# Designing a nanobody against a phenylacetyl-CoA epoxidase subunit

The target is a putative bacterial 1,2-phenylacetyl-CoA epoxidase, subunit D: MNQKHDESDQDPAASSKLTREDMLDVLRNVIDPDLQMNIVDLGLVYEVEHLDDGRVAVKMTLTTPHCPYGPALIAEVKAMLMMVRGVAGVQVDLVWDPPWGTDRLTEEGRLALGLDI

The starting nanobody, numbered sequentially along its chain: QVQLVESGGGLVQPGGSLRLSCAASGFTFDDYAIAWFRQAPGKEREGVSWLIISTGKTTYVDSVKDRFTISRHNANNTVYLQMNMLKPEDTAIYYCAALDLSPENLGEWNELYWGQGTQVTVSS

Predicted starting complex, target first:
């Protein structure tokens, strides 16, 4: 049932911001080329927030500080989020604390890499 | 200065094809991503496709996947958007945009540099 009319008139701008899950779904399209797994399931995305001014702020890391693919991954994150309706800009902060480890993988990531064996 | 000039828009019937061009100048081309956005009348501007110049990586929104192809010409700093199987809902002003991805600026807030737009109209 489409219930668009139950709050039909008073608060059309109740929320135009993306949810955290929406933004994570977008970022699942970004694949780490070394591990061939999306960066969300690798646990590389520490924080993502759609701010009131329309910017999206991302804190993420890499599997190693000298990853040769780091700049390209950051570029993909910015590009993927910039294409989303309602996103006015993207800031990506590359962070190293806490350091990344396999304890950050999602259950899907651990299964895909065979780490529970 | 970063300059982007779009061309190739026009009127086409449903099912037809158009090829948009974005001529880019004023920057080190390999340090940028080039994107196409579109804005239909009365709607918000939305992303369509992007290309990271240094890696060749491309991405498309689902509504144009398998119909549109973004590409570059290696010799002349031009990015193309080949649009096939056009539908009336593809009618929009199409904008080329550039995002600075140089290593010095990857962590910084980035604004897009915009072209002036080219009209695409799909109508019988």
């Amino acid at each position: 049932m489409n219930q668009k009319h139950d709050e039909s008139d008073q608060d059309p701008a109740a929320s135009s911001k993306l949810t955290r899950e929406d933004m994570l779904d977008v970022l699942r399209n970004v694949i780490d080329p070394d591990l061939q797994m999306n960066i969300v399931d690798l646990g590389l995305v520490y924080e993502v927030e759609h701010l009131d001014d329309g910017r999206v702020a991302v804190k993420m890391t890499l599997t190693t500080p000298h990853c040769p693919y780091g700049p390209a991954l950051i570029a993909e994150v910015k590009a993927m989020l910039m294409m989303v309706r309602g996103v006015a800009g993207v800031q990506v902060d590359l962070v190293w604390d806490p350091p990344w480890g396999t304890d950050r993988l999602t259950e899907e990531g651990r299964l895909a890499l065979g780490l529970d064996i | 200065q970063v300059q982007l000039v779009e061309s190739g828009g026009g009127l086409v019937q449903p099912g037809g094809s158009l090829r948009l061009s974005c001529a880019a100048s004023g920057f080190t081309f390999d340090d940028y991503a080039i994107a196409w956005f579109r804005q239909a009348p009365g709607k918000e501007r939305e992303g369509v496709s992007w290309l990271i110049i240094s890696t060749g990586k491309t991405t498309y929104v689902d509504s144009v996947k398998d119909r549109f192809t973004i590409s570059r010409h290696n010799a002349n700093n031009t990015v193309y958007l080949q649009m096939n199987m056009l539908k009336p809902e593809d009618t929009a002003i199409y904008y080329c945009a550039a995002l600075d991805l140089s290593p010095e600026n990857l962590g910084e807030w980035n604004e897009l540099y915009w072209g002036q737009g080219t009209q695409v109209t799909v109508s019988s």

All structures and binding changes here are computed rather than measured, and reflect how a predictive model scores each interface.

## Trial 1: K57R + L106E + W109F

In the binder's CDR2, K57 forms a salt bridge with target E76. In CDR3, L106 contacts target P71, I74 and K78, while W109 lies against target R55, G89 and V90. What does swapping all three do?

Result: The predicted effect is neutral, so the starting design remains the current lead. R57 keeps the salt bridge, E106 only grazes the target, and F109 loses target V90. New backbone hydrogen bonds to target V90 and Q91 may offset the lost contacts.

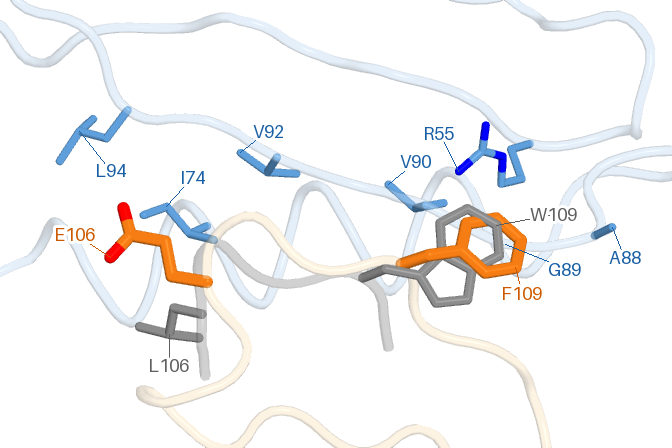
W109F and L106E near target R55, I74 and V90, with old side chains gray, new ones orange and target residues blue. Only one of the repeated predictions is pictured each time, with dashes for its possible hydrogen bonds; the text follows the consensus of the predictions, so the two can differ.

## Trial 2: T55G

Binder T55, in CDR2, has no lasting contact with the target. Does removing its side chain matter?

Result: The score shows no real change. G55 makes no contact either, suggesting that this side chain contributes little.

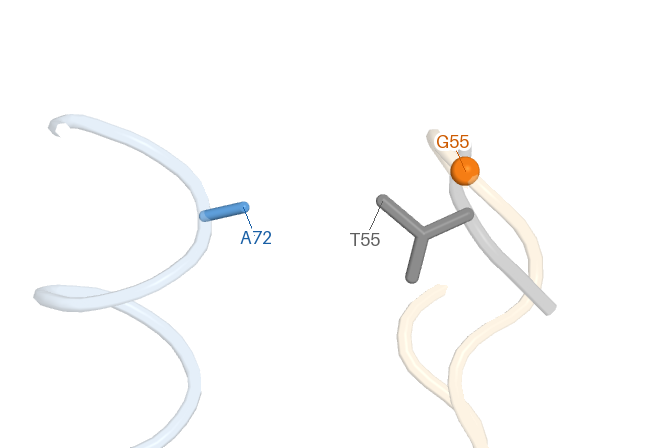
T55G near target A72.

## Trial 3: K57R + N105E + W109F

The swaps at K57 and W109 return with one at CDR3's N105, whose backbone hydrogen-bonds to target K78. How does this combination fare?

Result: Predicted binding holds steady. R57 still pairs with target E76, and F109 covers the same residues as tryptophan. E105 keeps the backbone bond, which needs no particular side chain, but forms no salt bridge with target K78.

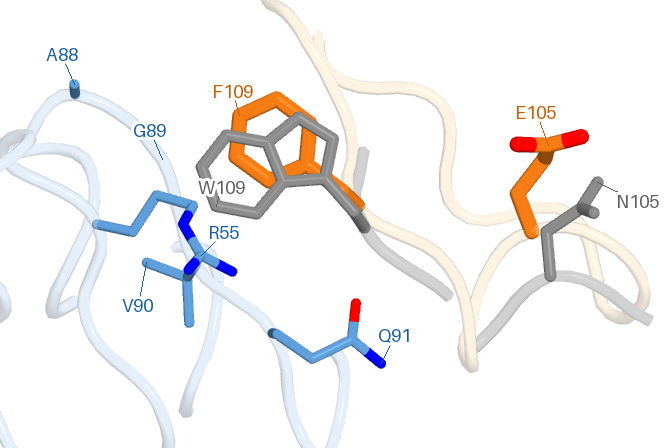
W109F and N105E, with target R55, G89, V90 and Q91.

## Trial 4: I52V + K57N + L101Q

Binder I52 in CDR2 rests against target E76, the salt-bridge partner of K57, and L101 in CDR3 touches target A75. What follows from a smaller side chain and two neutral amides?

Result: The variant is inferior by the score. V52 retains its contact and Q101 adds a hydrogen bond to the backbone of target A75, but N57 replaces the salt bridge with a hydrogen bond. Losing the charge pair is a plausible cause, though no swap is isolated.

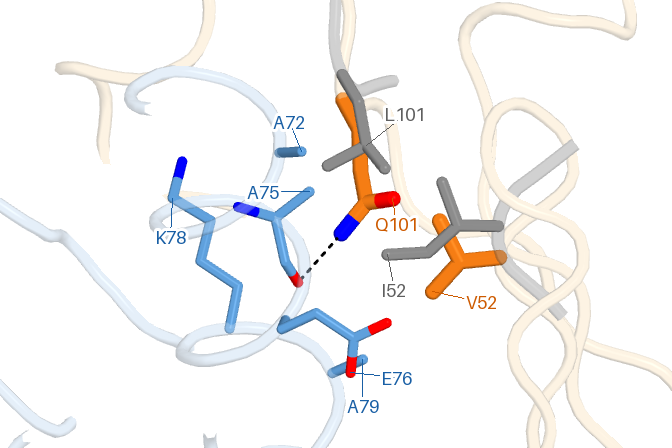
L101Q and I52V beside target A75, E76 and A79.

## Trial 5: K57N + L106F + N110Y

Binder K57 pairs with target E76, L106 lies on target P71 and I74, and CDR3's N110 hydrogen-bonds to target K78. What happens with an amide and two aromatic rings?

Result: The swaps are predicted to diminish binding. F106 keeps the packing but loses its backbone bond to target K78, while Y110 still bonds to that lysine. N57 again gives up the salt bridge, which strengthens the suspicion that charge matters there, although the rings may share responsibility.

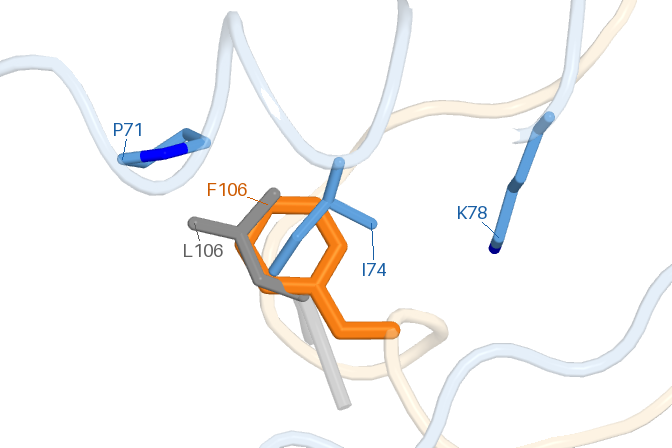
L106F beside target P71, I74 and K78.

## Trial 6: T55L + T59V

In CDR2, T55 is clear of the target and T59 touches target M80. Does making both hydrophobic change anything?

Result: The variant is level with the current lead by the score. L55 reaches target E76 and V59 adds target M83, while the salt bridge from binder E46 to target R85 disappears. The gains and loss may cancel.

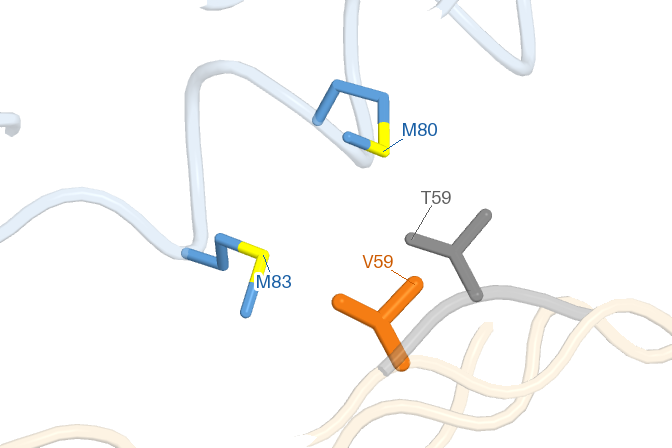
T59V beside target M80 and M83.

## Trial 7: L106M

Binder L106 packs against target P71 and I74, and its backbone bonds to target K78. How does a more flexible hydrophobic side chain compare?

Result: The predicted effect is negligible. M106 keeps only target I74, while binder N110 gains a backbone hydrogen bond with target V90. The loop seems to exchange one set of contacts for a comparable one.

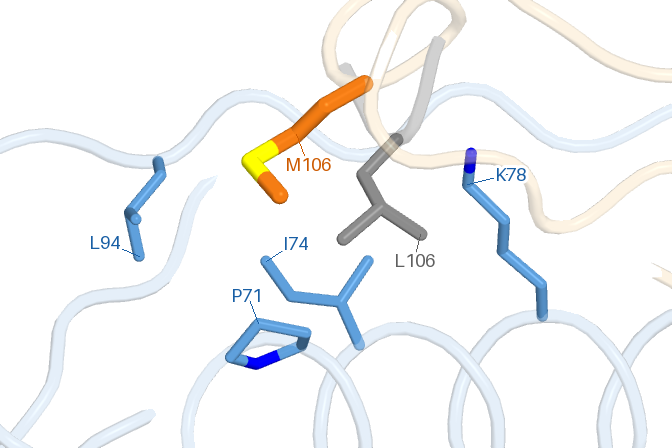
L106M near target P71, I74, K78 and L94.

## Trial 8: L106I + N110V

Binder L106 sits on the target helix at P71 and I74, and N110 hydrogen-bonds to target K78. What do two beta-branched side chains do here?

Result: The pair is predicted to boost binding and becomes the current lead. I106 keeps target I74. V110 packs against target V90 and pairs with its backbone, binder G107 pairs with the backbone of target V92, and W109 reaches target L51.

Beta-branched residues favor extended backbones, so they may help CDR3 lie along the target's strand. Neither swap can take the credit alone.

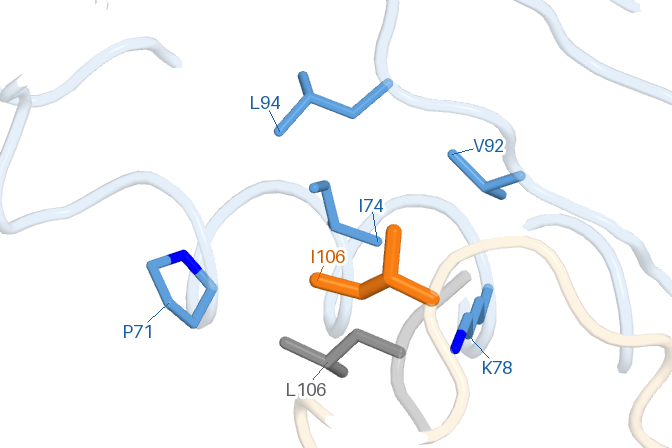
L106I near target I74, K78, V92 and L94.

## Trial 9: L101V

In the current lead, which carries L106I + N110V, binder L101 touches target A75 and K78. What does shortening it do?

Result: The predicted effect is positive, and V101 is carried forward. It keeps both contacts, while binder A35, F37 and W50 now meet target M82. The smaller side chain may let the helix settle differently against the nanobody. The gain comes despite losing the salt bridge between binder E46 and target R85.

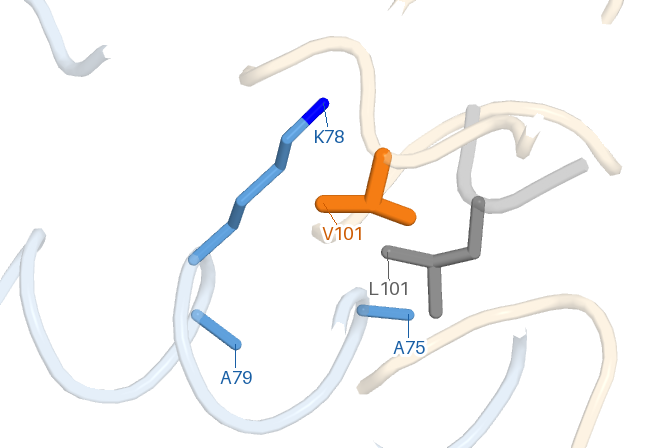
L101V beside target A75, K78 and A79.

## Trial 10: T28I + N105S + L112F

Binder T28 in CDR1 makes no steady contact, and N105 bonds to target K78 through its backbone. L112 in CDR3 touches target M82, V87 and A88, pairing with the backbone of A88. How do the three swaps fare?

Result: This variant is superior by the score and becomes the current lead. S105 adds a second hydrogen bond to target K78, F112 keeps only target M82, and I28 stays out of contact. Binder E46 regains target R85, while the M82 contacts gained in trial 9 vanish. The serine hydroxyl, well suited to a lysine partner, may help, but its share is unknown.

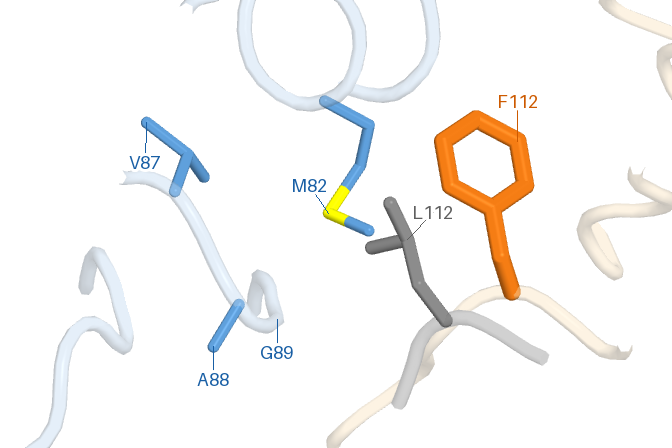
L112F near target M82, V87, A88 and G89.

## Trial 11: G107D + E111D

In CDR3, G107 pairs with the backbone of target V92, and E111 only brushes target M82, A88 and G89. What is the effect of two aspartates?

Result: The predicted effect is negative. D111 gains a salt bridge with target R55, and D107 keeps the backbone pairing and adds hydrogen bonds. However, D107 lies close to target D93, and repulsion between these like charges may outweigh the gains.

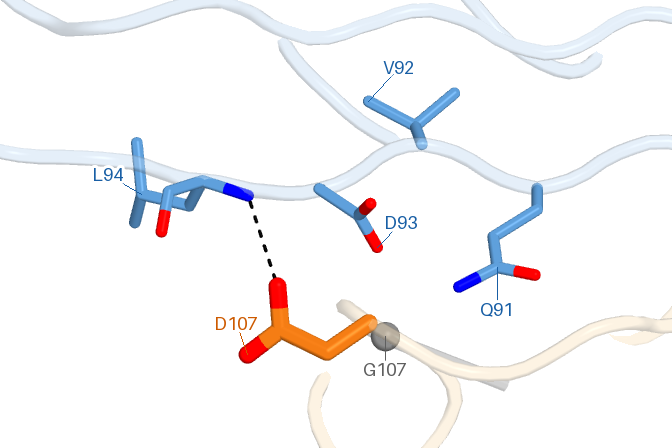
G107D beside target Q91, V92, D93 and L94.

## Trial 12: T59L + D100W + G107I

Binder T59 now grazes target M80 and M83, CDR3's D100 grazes target K78, and G107 pairs with target V92. What happens when all three become larger and hydrophobic?

Result: The variant is far inferior by the score, and the nanobody shifts on the target. L59 packs against target M80, W100 finds no steady partner, and I107 touches target Q91 but loses the backbone pairing. Together with trial 11, this suggests that position 107 is best left as glycine, though both trials include other swaps.

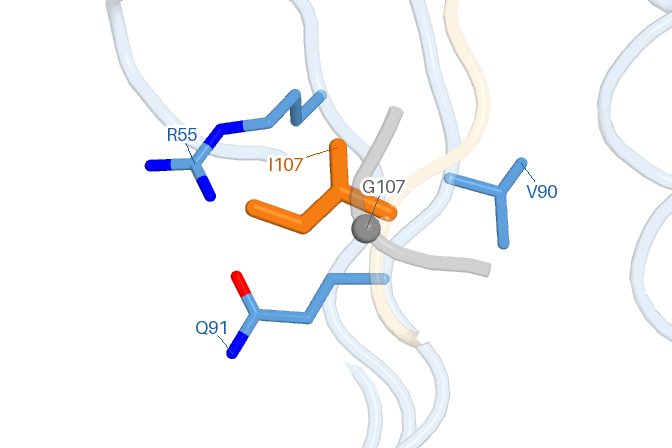
G107I near target R55, V90 and Q91, with the old binder superimposed on the new pose.

## Trial 13: A33K + S105M + W109F

Binder A33 in CDR1 has no steady contact, and S105 bonds twice to target K78. W109 now spans target L51, R55, V56, A57, G89, V90 and Q91, hydrogen-bonding to the last. How does this set compare?

Result: It is predicted to diminish binding sharply. K33 reaches target A79 and M83, M105 keeps only the backbone bond, and F109 retains just target R55 and G89. W109F appears tolerated in trials 1 and 3, but tryptophan's larger ring has since gained contacts, so replacing it probably costs more. The other swaps may contribute too.

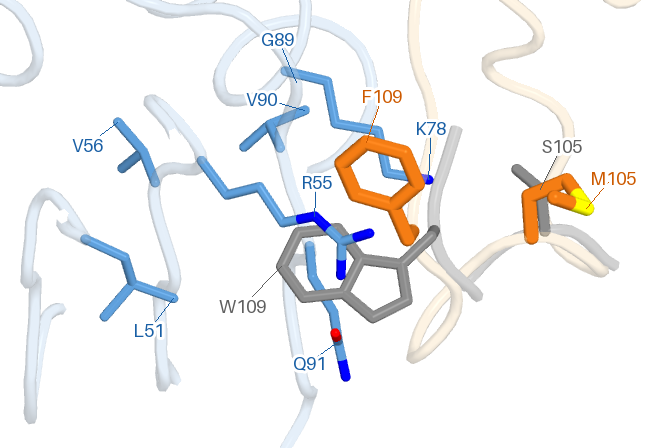
W109F and S105M, with target L51, R55, K78 and Q91.

## Trial 14: I106D + W109T + V110W

Binder I106 touches target I74, W109 covers the target's strands, and V110 lies against target V90. What if tryptophan moves one position along and 106 becomes acidic?

Result: The predicted effect is strongly negative, and the binding pose moves. D106 and T109 make no steady contacts. W110 takes over target R55, G89 and Q91, but binder G107 loses its pairing with target V92. The relocated ring apparently cannot replace the lost hydrophobic anchors.

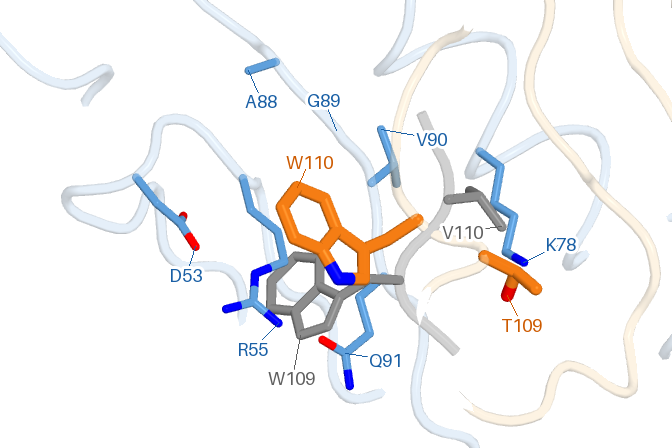
V110W and W109T near target R55, G89, V90 and Q91.

## Trial 15: S105H + I106F + F112H

Binder S105 bonds to target K78, while I106 and F112 touch target I74 and M82, respectively. How do two histidines and a phenylalanine fare?

Result: The variant is inferior by the score. F106 and H112 keep those partners, but H105 loses both hydrogen bonds to target K78. That loss is a possible cause, as is setting a more polar ring against methionine.

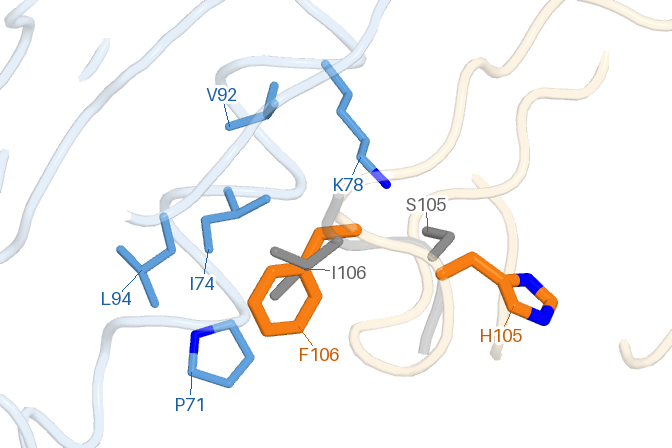
I106F and S105H near target P71, I74 and K78.

## What this target wants from a binder

The best design, from trial 10, carries T28I + L101V + N105S + L106I + N110V + L112F. It is far superior to the start by the score, and its interface is predicted with confidence.

Its sequence: QVQLVESGGGLVQPGGSLRLSCAASGFIFDDYAIAWFRQAPGKEREGVSWLIISTGKTTYVDSVKDRFTISRHNANNTVYLQMNMLKPEDTAIYYCAALDVSPESIGEWVEFYWGQGTQVTVSS

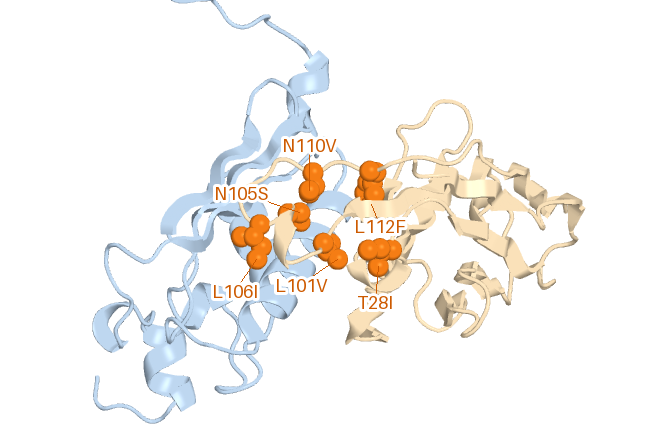
The final complex, with the target pale blue, the binder pale orange and the changed side chains as orange spheres.

The predictions favor a CDR3 that grips both the target's helix and the neighboring strand. Along the strand, they favor glycine at binder 107 and valine at 110, pairing with the backbones of target V92 and V90, and tryptophan at 109, spread across target L51, R55 and Q91.

On the helix, they favor compact hydrophobic side chains at binder 101 and 106, against target A75 and I74, and a small hydrogen-bonding residue at 105 for target K78. Binder F37, W50 and F112 cover target M82 and M83 between them, and a positive charge at 57 complements target E76.

Although the evidence comes from combined swaps, the predictions argue against removing that charge, placing an acid near target D93, adding bulk at binder 107, or shrinking W109 once it is fully engaged.